Scientist: The target is bS6, a small ribosomal subunit protein from an unclassified Actinomycetota bacterium. The binder is an antibody Fv, numbered sequentially along its heavy (HC) and light (LC) chains.

Target: MNKYELMLMLHPETAEERQAEIQARLRSTIEDGKGTIIGLDDWGRRKLAYEIKGQTDGLYSVHTFSAGPETLAEVERQLGITDEVMRFMTTRPPVRSPKPE

Starting Fv: VH: EVQLQESGPSLVKPSQTLSLTCSVTGDSITFLMWSWIRKFPGNKLEYMGYINFGGTTYYHPSLKSRISITRDTSKNQYYLQLNSVTTEDTATYYCARSPQKYWGQGTSVTVSS VL: DIVLTQSPATLSVTPGDSVSLSCRASQSVGRDLHWYQQKSHESPRLLIKYASRLHSGIPSRFSGSGSGTDFTLSINSVETEDFGMYFCQQVLSDPRTFGGGTKLEIK

Structure prediction before any mutation:
């Protein structure tokens, strides 16, 4: 199990109901592969140019989760054939130790 | 406004290679998914394959040995190449963008001696 | 491959009739099914997205229903401009596939 961050860019005209369907399918795929959803950071509609040159208007979110490599591959496969997906990018975040509470 | 336009030969001889161009205006082909679809005589549609925003291709299994979909992002064009054609490849060929609201006008291709 | 079977192959009706066209999938496609209309010498025209969502600009006499394997396109009070071919398409998995079509023709 590895921790991943997936930045997802959807077409700006994607309806809220459809956005919810895409997110639910992503969650289901991760959980069916015995992964865990860690977080979702919904950036909303944006034009990002500072790290991703040439970016156009889109609906951006960052999905943080743990999964095995086969589950990540299936997530990426599904997004690659989803009509509204403009782009996505998956990274491995830096390892850190959370402080005990 | 997004527009797609197919271009290429209308007549190809059997065993030759069919090459078509889809020219895209109003949108960049580096986003979303860009498809080739054909309609046979008798009104049957076949989804031939696509090239997506990252350059990943997928081909219908029945065409896998003969088909190639490529792109030139500087020209905002993507291409269909279908090798070793037979009369069964006679069809109207369309390019389309996901979501499949946008289609080209179609180009009729006849494979005949 | 997911096979879509459309029935009937041809449907003959009088303008003003209400009709339903069937699309059955060989395995579940959830709600990832679109409907298109194609008239002679035209490109396909998207009617319904994701089983039931009417595409912008399409008359409200068109509607879609179903999920999983059984889907229906309904036309309430057919107009003369509605005659032509109707296709369903699944977009859940590759290869994307179309149904064989239903021809809607004047009786």
């Amino acid at each position: 199990m590895n921790k991943y961050e997936l930045m997802l860019m959807l077409h700006p005209e994607t309806a809220e109901e459809r956005q919810a369907e895409i997110q639910a399918r992503l969650r289901s795929t991760i959980e069916d592969g015995k992964g865990t959803i860690i977080g979702l950071d919904d950036w909303g509609r944006r034009k990002l140019a500072y790290e991703i040159k040439g970016q156009t208007d889109g609906l951006y979110s960052v999905h943080t989760f743990s999964a095995g490599p086969e589950t990540l591959a299936e997530v990426e496969r599904q997004l690659g054939i989803t009509d509204e997906v403009m782009r996505f990018m998956t990274t491995r975040p830096p390892v850190r130790s959370p402080k005990p509470e | 406004e997004v527009q797609l336009q197919e271009s290429g030969p209308s007549l190809v001889k059997p065993s030759q290679t069919l090459s078509l161009t889809c020219s895209v205006t109003g949108d960049s082909i580096t986003f979303l998914m860009w498809s080739w679809i054909r309609k046979f005589p008798g009104n049957k549609l076949e989804y031939m394959g696509y090239i997506n925003f990252g350059g990943t291709t997928y081909y219908h299994p029945s065409l896998k040995s003969r088909i190639s979909i490529t792109r030139d992002t500087s020209k905002n064009q993507y291409y269909l190449q279908l090798n070793s054609v037979t009369t069964e490849d006679t069809a109207t060929y369309y390019c389309a963008r996901s979501p499949q609201k946008y289609w080209g006008q179609g180009t009729s291709v006849t494979v005949s001696s | 491959d997911i096979v879509l079977t459309q029935s009937p192959a041809t449907l003959s009706v009088t303008p003003g009739d209400s009709v339903s066209l069937s699309c059955r999938a060989s395995q579940s496609v959830g709600r990832d099914l679109h409907w298109y209309q194609q008239k002679s010498h035209e490109s396909p025209r998207l009617l319904i997205k994701y089983a039931s969502r009417l595409h912008s600009g399409i008359p409200s006499r068109f509607s879609g229903s179903g999920s999983g394997t059984d889907f229906t396109l309904s036309i309430n009070s057919v107009e003369t401009e509605d005659f032509g071919m109707y296709f369903c398409q699944q977009v859940l998995s590759d290869p994307r596939t179309f149904g064989g079509g239903t021809k809607l023709e004047i009786k």

Where does it sit?

Colleague: On the target's loop around D83, neighbouring strands carrying M9 and M86, and helices carrying R18, R25 and I81. Every structure and outcome here is a model's prediction, not a measurement.

Scientist: HC S98 lies against the target's D83 and hydrogen-bonds to its backbone. Is HC S98E likely to gain or lose affinity?

Colleague: Likely to lose a great deal. The model cannot place this variant reliably. Glutamate probably crowds D83 and repels its charge.

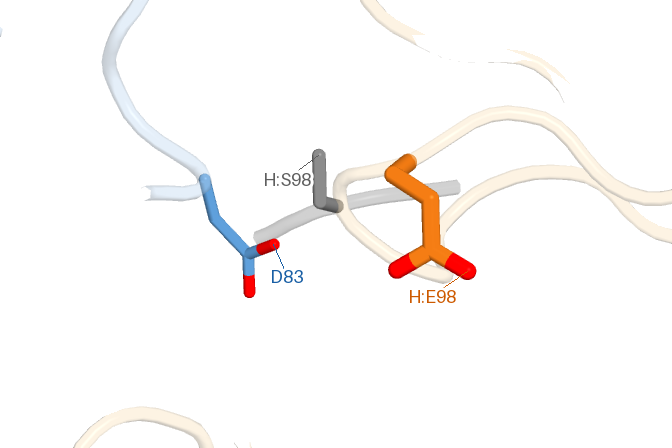
HC S98E beside target D83, with the old side chain gray, the new one orange and target residues blue. Dashes in these pictures mark polar contacts in a single prediction; some don't hold up in repeat predictions, and the text doesn't count them.

Scientist: HC F31 rests on the target's M9, T56, M86 and R87. Is binding worse or better with F31Y?

Colleague: Neither, as predicted. Tyrosine keeps those contacts and hydrogen-bonds to T56, while LC R31 pairs with target E17 and E21. The shared aromatic ring may be what matters.

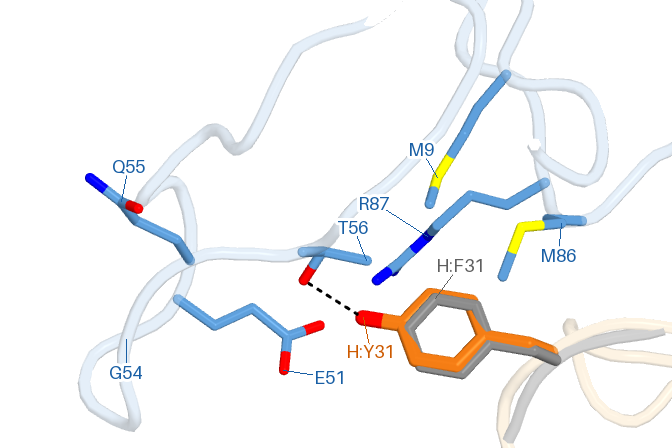
HC F31Y among target residues including M9, T56, M86 and R87.

Scientist: HC P99 touches target D83. How does binding shift with P99F?

Colleague: The prediction shifts upward, so this becomes the reference. Phenylalanine reaches the target's H11, E13 and E84, and HC Q100 hydrogen-bonds to E13. The ring presumably covers surface that proline cannot reach.

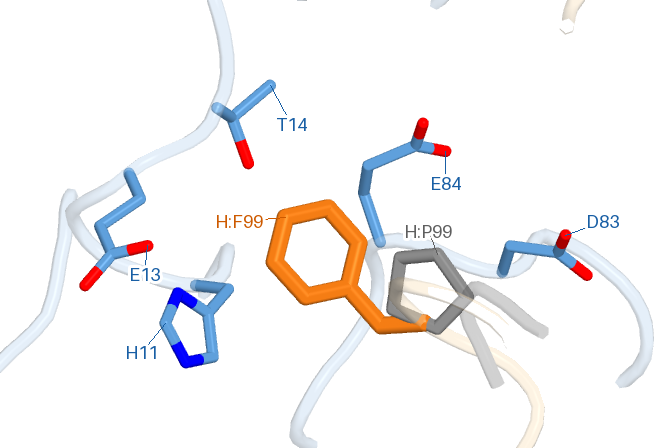
HC P99F with target H11, E13, T14, D83 and E84.

Scientist: LC L92 only grazes target R25 and I81. Does L92W enhance binding?

Colleague: Yes, in the model, and it joins the reference. Tryptophan lies against R25, plausibly because a broad ring suits arginine's flat, charged end. HC N52 and F53 also reach target G80, though HC S98 lets go of D83.

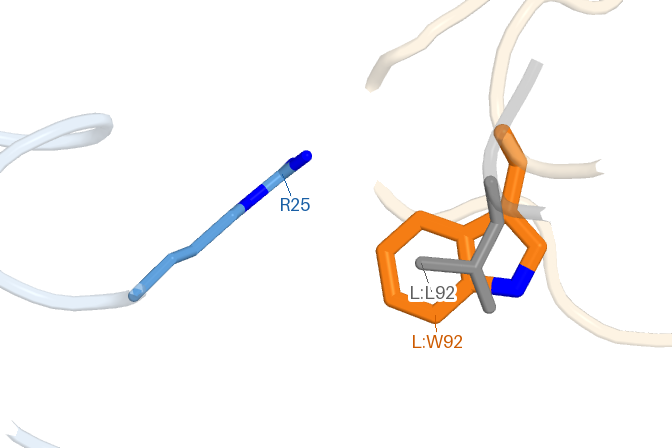
LC L92W beside target R25.

Scientist: HC M33 and Y50 touch target I81, and HC N52 hydrogen-bonds to the G80 backbone. With HC M33Y, Y50W and N52L together, is binding tightened or loosened?

Colleague: Much loosened, by the look of the prediction. Both rings touch I81 and the tyrosine hydrogen-bonds to D83, but leucine merely rests on G80, and HC F53 leaves G80 and V85. Crowding is possible, though no single change can be blamed.

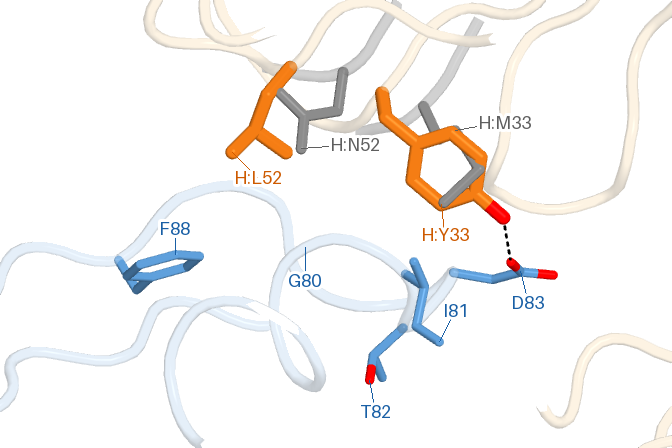
HC M33Y and N52L near target G80, I81 and D83.

Scientist: Would HC N52F, replacing that same partner of G80, make the binder better?

Colleague: Probably not; it is predicted to be far worse, with no trustworthy placement. Like the leucine variant, it suggests that hydrophobic bulk fits poorly beside this stretch of backbone.

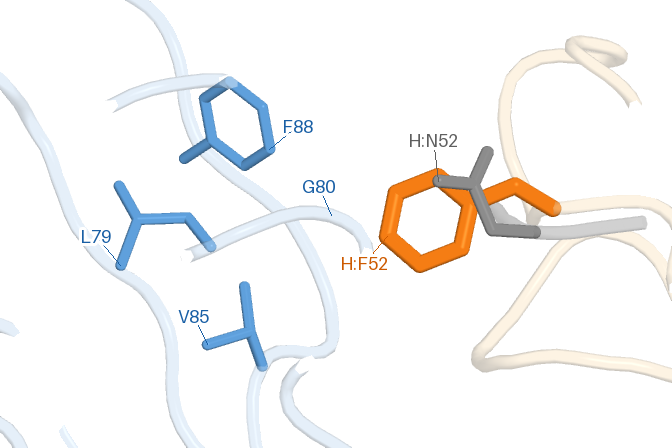
HC N52F with target L79, G80, V85 and F88.

Scientist: Is HC M33R, replacing the methionine on target I81, likely to gain or lose affinity?

Colleague: Likely neither, so the reference stands. Arginine forms a salt bridge with D83 and hydrogen-bonds to the G80 and I81 backbone. HC N52 loses its bond to G80 and HC F53 loses some packing, which may cancel the benefit.

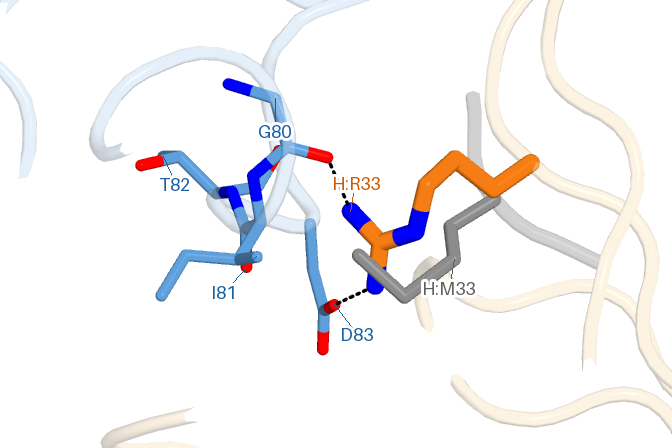
HC M33R with target G80, I81, T82 and D83.

Scientist: HC M33 touches target I81, HC F99 covers H11, E13, D83 and E84, and LC W92 meets R25. Is binding worse or better with HC M33K, HC F99P and LC W92L?

Colleague: Predicted to be far worse. Lysine pairs with D83, but proline retains only D83 and leucine hardly reaches the target. Undoing both earlier gains is the likely cause, so this says little about lysine.

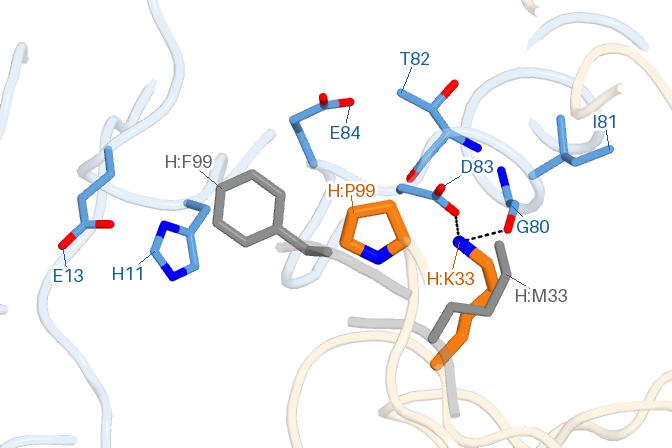
HC M33K and F99P with target residues including H11, I81 and D83.

Scientist: Besides HC M33 on I81, HC Q100 hydrogen-bonds to target E13, and LC S93 has no stable contact. How does binding shift with HC M33R, HC Q100P and LC S93T?

Colleague: Upward in the model, and all three enter the reference. Arginine engages D83 and the G80 backbone, proline rests on H11, and threonine brushes R77 and I81. HC S98 regains D83 and HC F99 adds T14. Proline may stiffen the loop helpfully, but since M33R alone is neutral, the gain could lie in either companion or the combination.

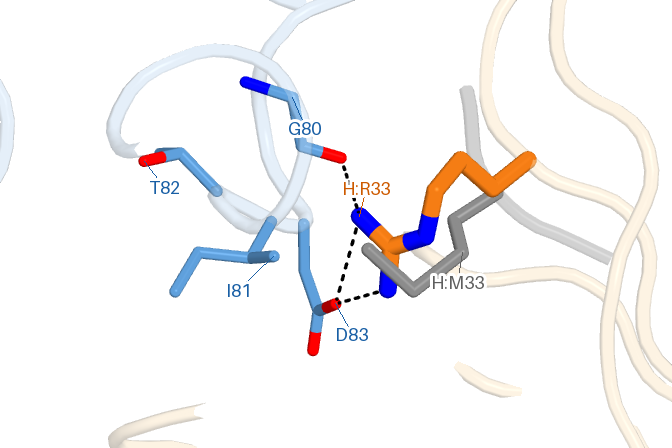
HC M33R beside target G80, I81, T82 and D83.

Scientist: LC D32 forms a salt bridge with target R25. Does D32F enhance binding?

Colleague: No, it reduces predicted binding. Phenylalanine still touches R25, but packing apparently cannot replace the charge pairing.

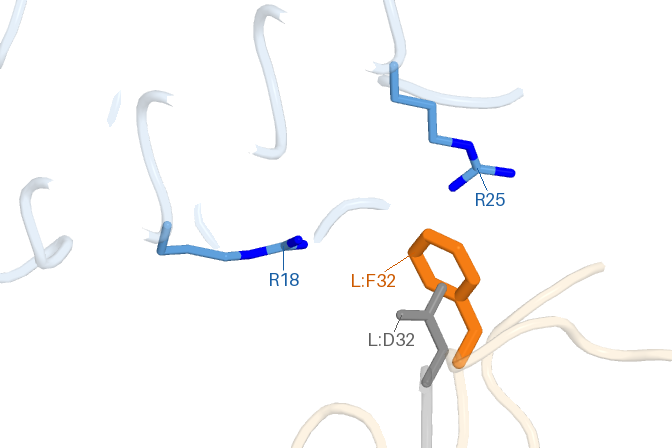
LC D32F with target R18 and R25.

Scientist: HC K101 pairs with target D83. With K101R, is binding tightened or loosened?

Colleague: Seemingly neither in the model, so lysine stays. Arginine only skims D83, suggesting this salt bridge is dispensable, perhaps because HC R33 and LC R96 also meet that charge.

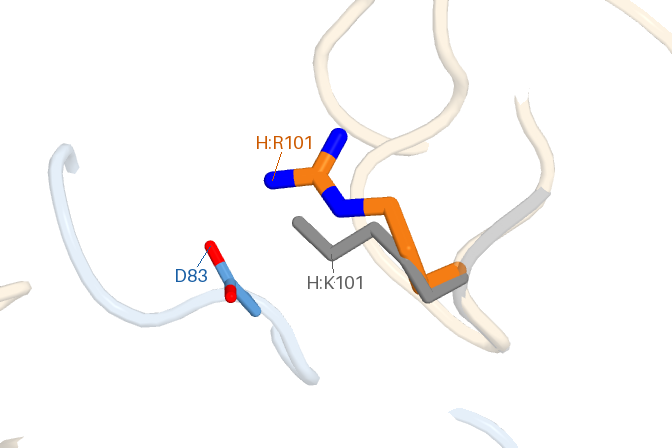
HC K101R near target D83.

Scientist: HC S28 makes no lasting contact. Would S28I make the binder better?

Colleague: Probably not; the prediction is about level, and serine stays. Isoleucine reaches target I52, but that apparently peripheral contact adds little.

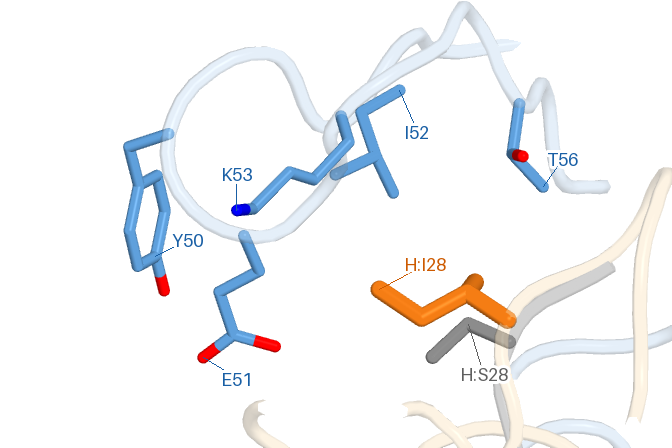
HC S28I near target I52 and its neighbours.

Scientist: HC F31 covers target M9, T56, M86 and R87, HC L32 shares a backbone hydrogen bond with M86, and HC K101 pairs with D83. Are HC F31M, L32W and K101S together likely to gain or lose affinity?

Colleague: Likely to lose heavily. Methionine makes only glancing contacts, tryptophan trades M86 for H11, and serine holds nothing. HC S98 also releases D83. Losing the grip on the strands is a plausible cause, though the changes aren't separated.

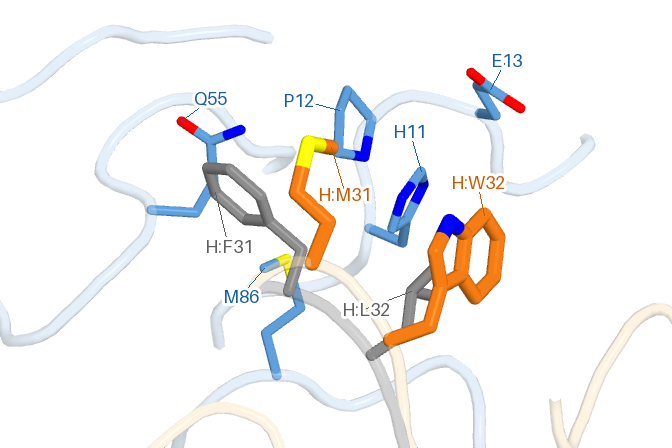
HC F31M and L32W near target H11, Q55 and M86, with the old binder laid onto the new pose.

Scientist: The HC T30 backbone hydrogen-bonds to target R87, HC P100 rests on H11, and LC T93 brushes R77 and I81. Is binding worse or better with HC T30N, HC P100G and LC T93S?

Colleague: Worse, as modelled. Asparagine keeps the backbone bond and adds I52, but glycine loses H11 and serine only grazes I81. HC F99 leaves T14, and LC R53 sits near the like-charged R18. A floppier loop could be responsible, though that is not isolated.

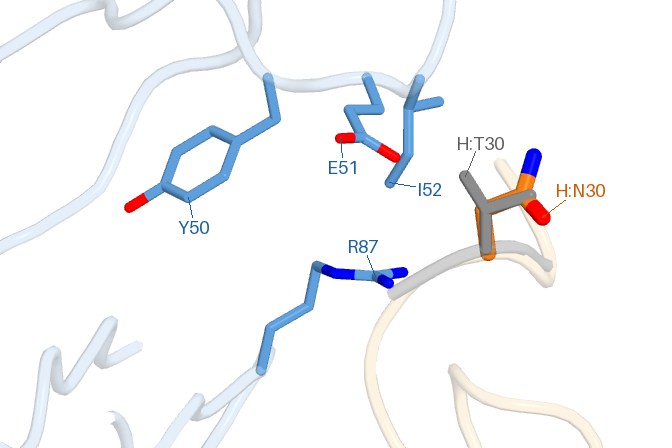
HC T30N with target Y50, E51, I52 and R87.

Scientist: HC T30 bonds to target R87, HC S98 holds D83, and HC F99 spans H11, E13, T14, D83 and E84. How does binding shift with HC T30L, S98F and F99Y?

Colleague: Sharply downward in the prediction. Leucine adds I52, but phenylalanine loses the D83 backbone bond and tyrosine misses E13 and T14. HC R33 and K101 both lose their salt bridges to D83. Given S98E, bulk at HC 98 is a suspect, although the others may contribute.

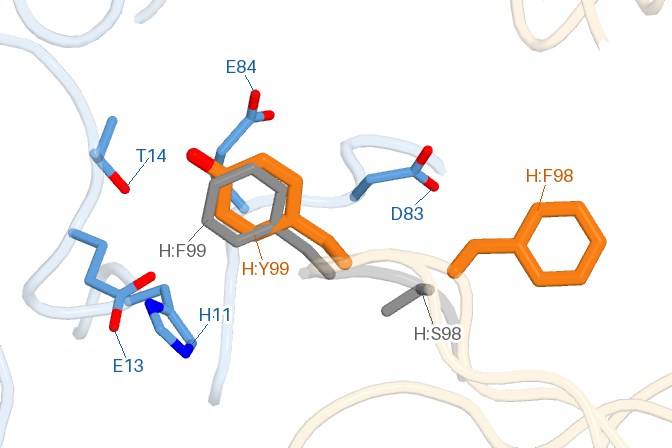
HC F99Y and S98F with target H11, E13, T14, D83 and E84.

Scientist: Which design comes out best?

Colleague: The one carrying HC M33R, P99F and Q100P with LC L92W and S93T. It is predicted to bind far better than the start, with a confidently modelled interface.

Its sequence: VH: EVQLQESGPSLVKPSQTLSLTCSVTGDSITFLRWSWIRKFPGNKLEYMGYINFGGTTYYHPSLKSRISITRDTSKNQYYLQLNSVTTEDTATYYCARSFPKYWGQGTSVTVSS VL: DIVLTQSPATLSVTPGDSVSLSCRASQSVGRDLHWYQQKSHESPRLLIKYASRLHSGIPSRFSGSGSGTDFTLSINSVETEDFGMYFCQQVWTDPRTFGGGTKLEIK

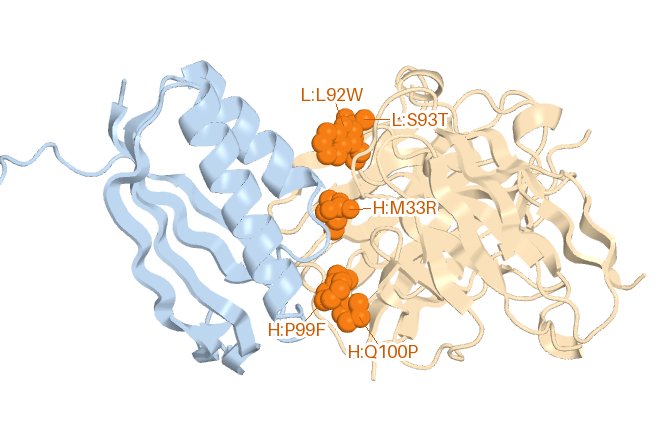
The whole final complex, target pale blue and binder pale orange, with side chains that differ from the start as orange spheres.

Scientist: What does this target want from a binder?

Colleague: The predictions favor aromatic rings at HC 31 and 53 over the strand around M86, phenylalanine at HC 99 reaching H11, and tryptophan at LC 92. Around the target's D83, they favor a small serine at HC 98, with positive charges nearby at HC 33, HC 101 and LC 96, though not every salt bridge adds predicted affinity.

On the helical side, the best design keeps LC D32 against R25, LC Y50 against R18 and E84, and LC R53 against E17 and E21. HC P100 and LC T93 are favored only as part of a combination. The predictions argue against acidic or bulky residues at HC 98, hydrophobic bulk at HC 52, and trading the LC 32 charge for a ring.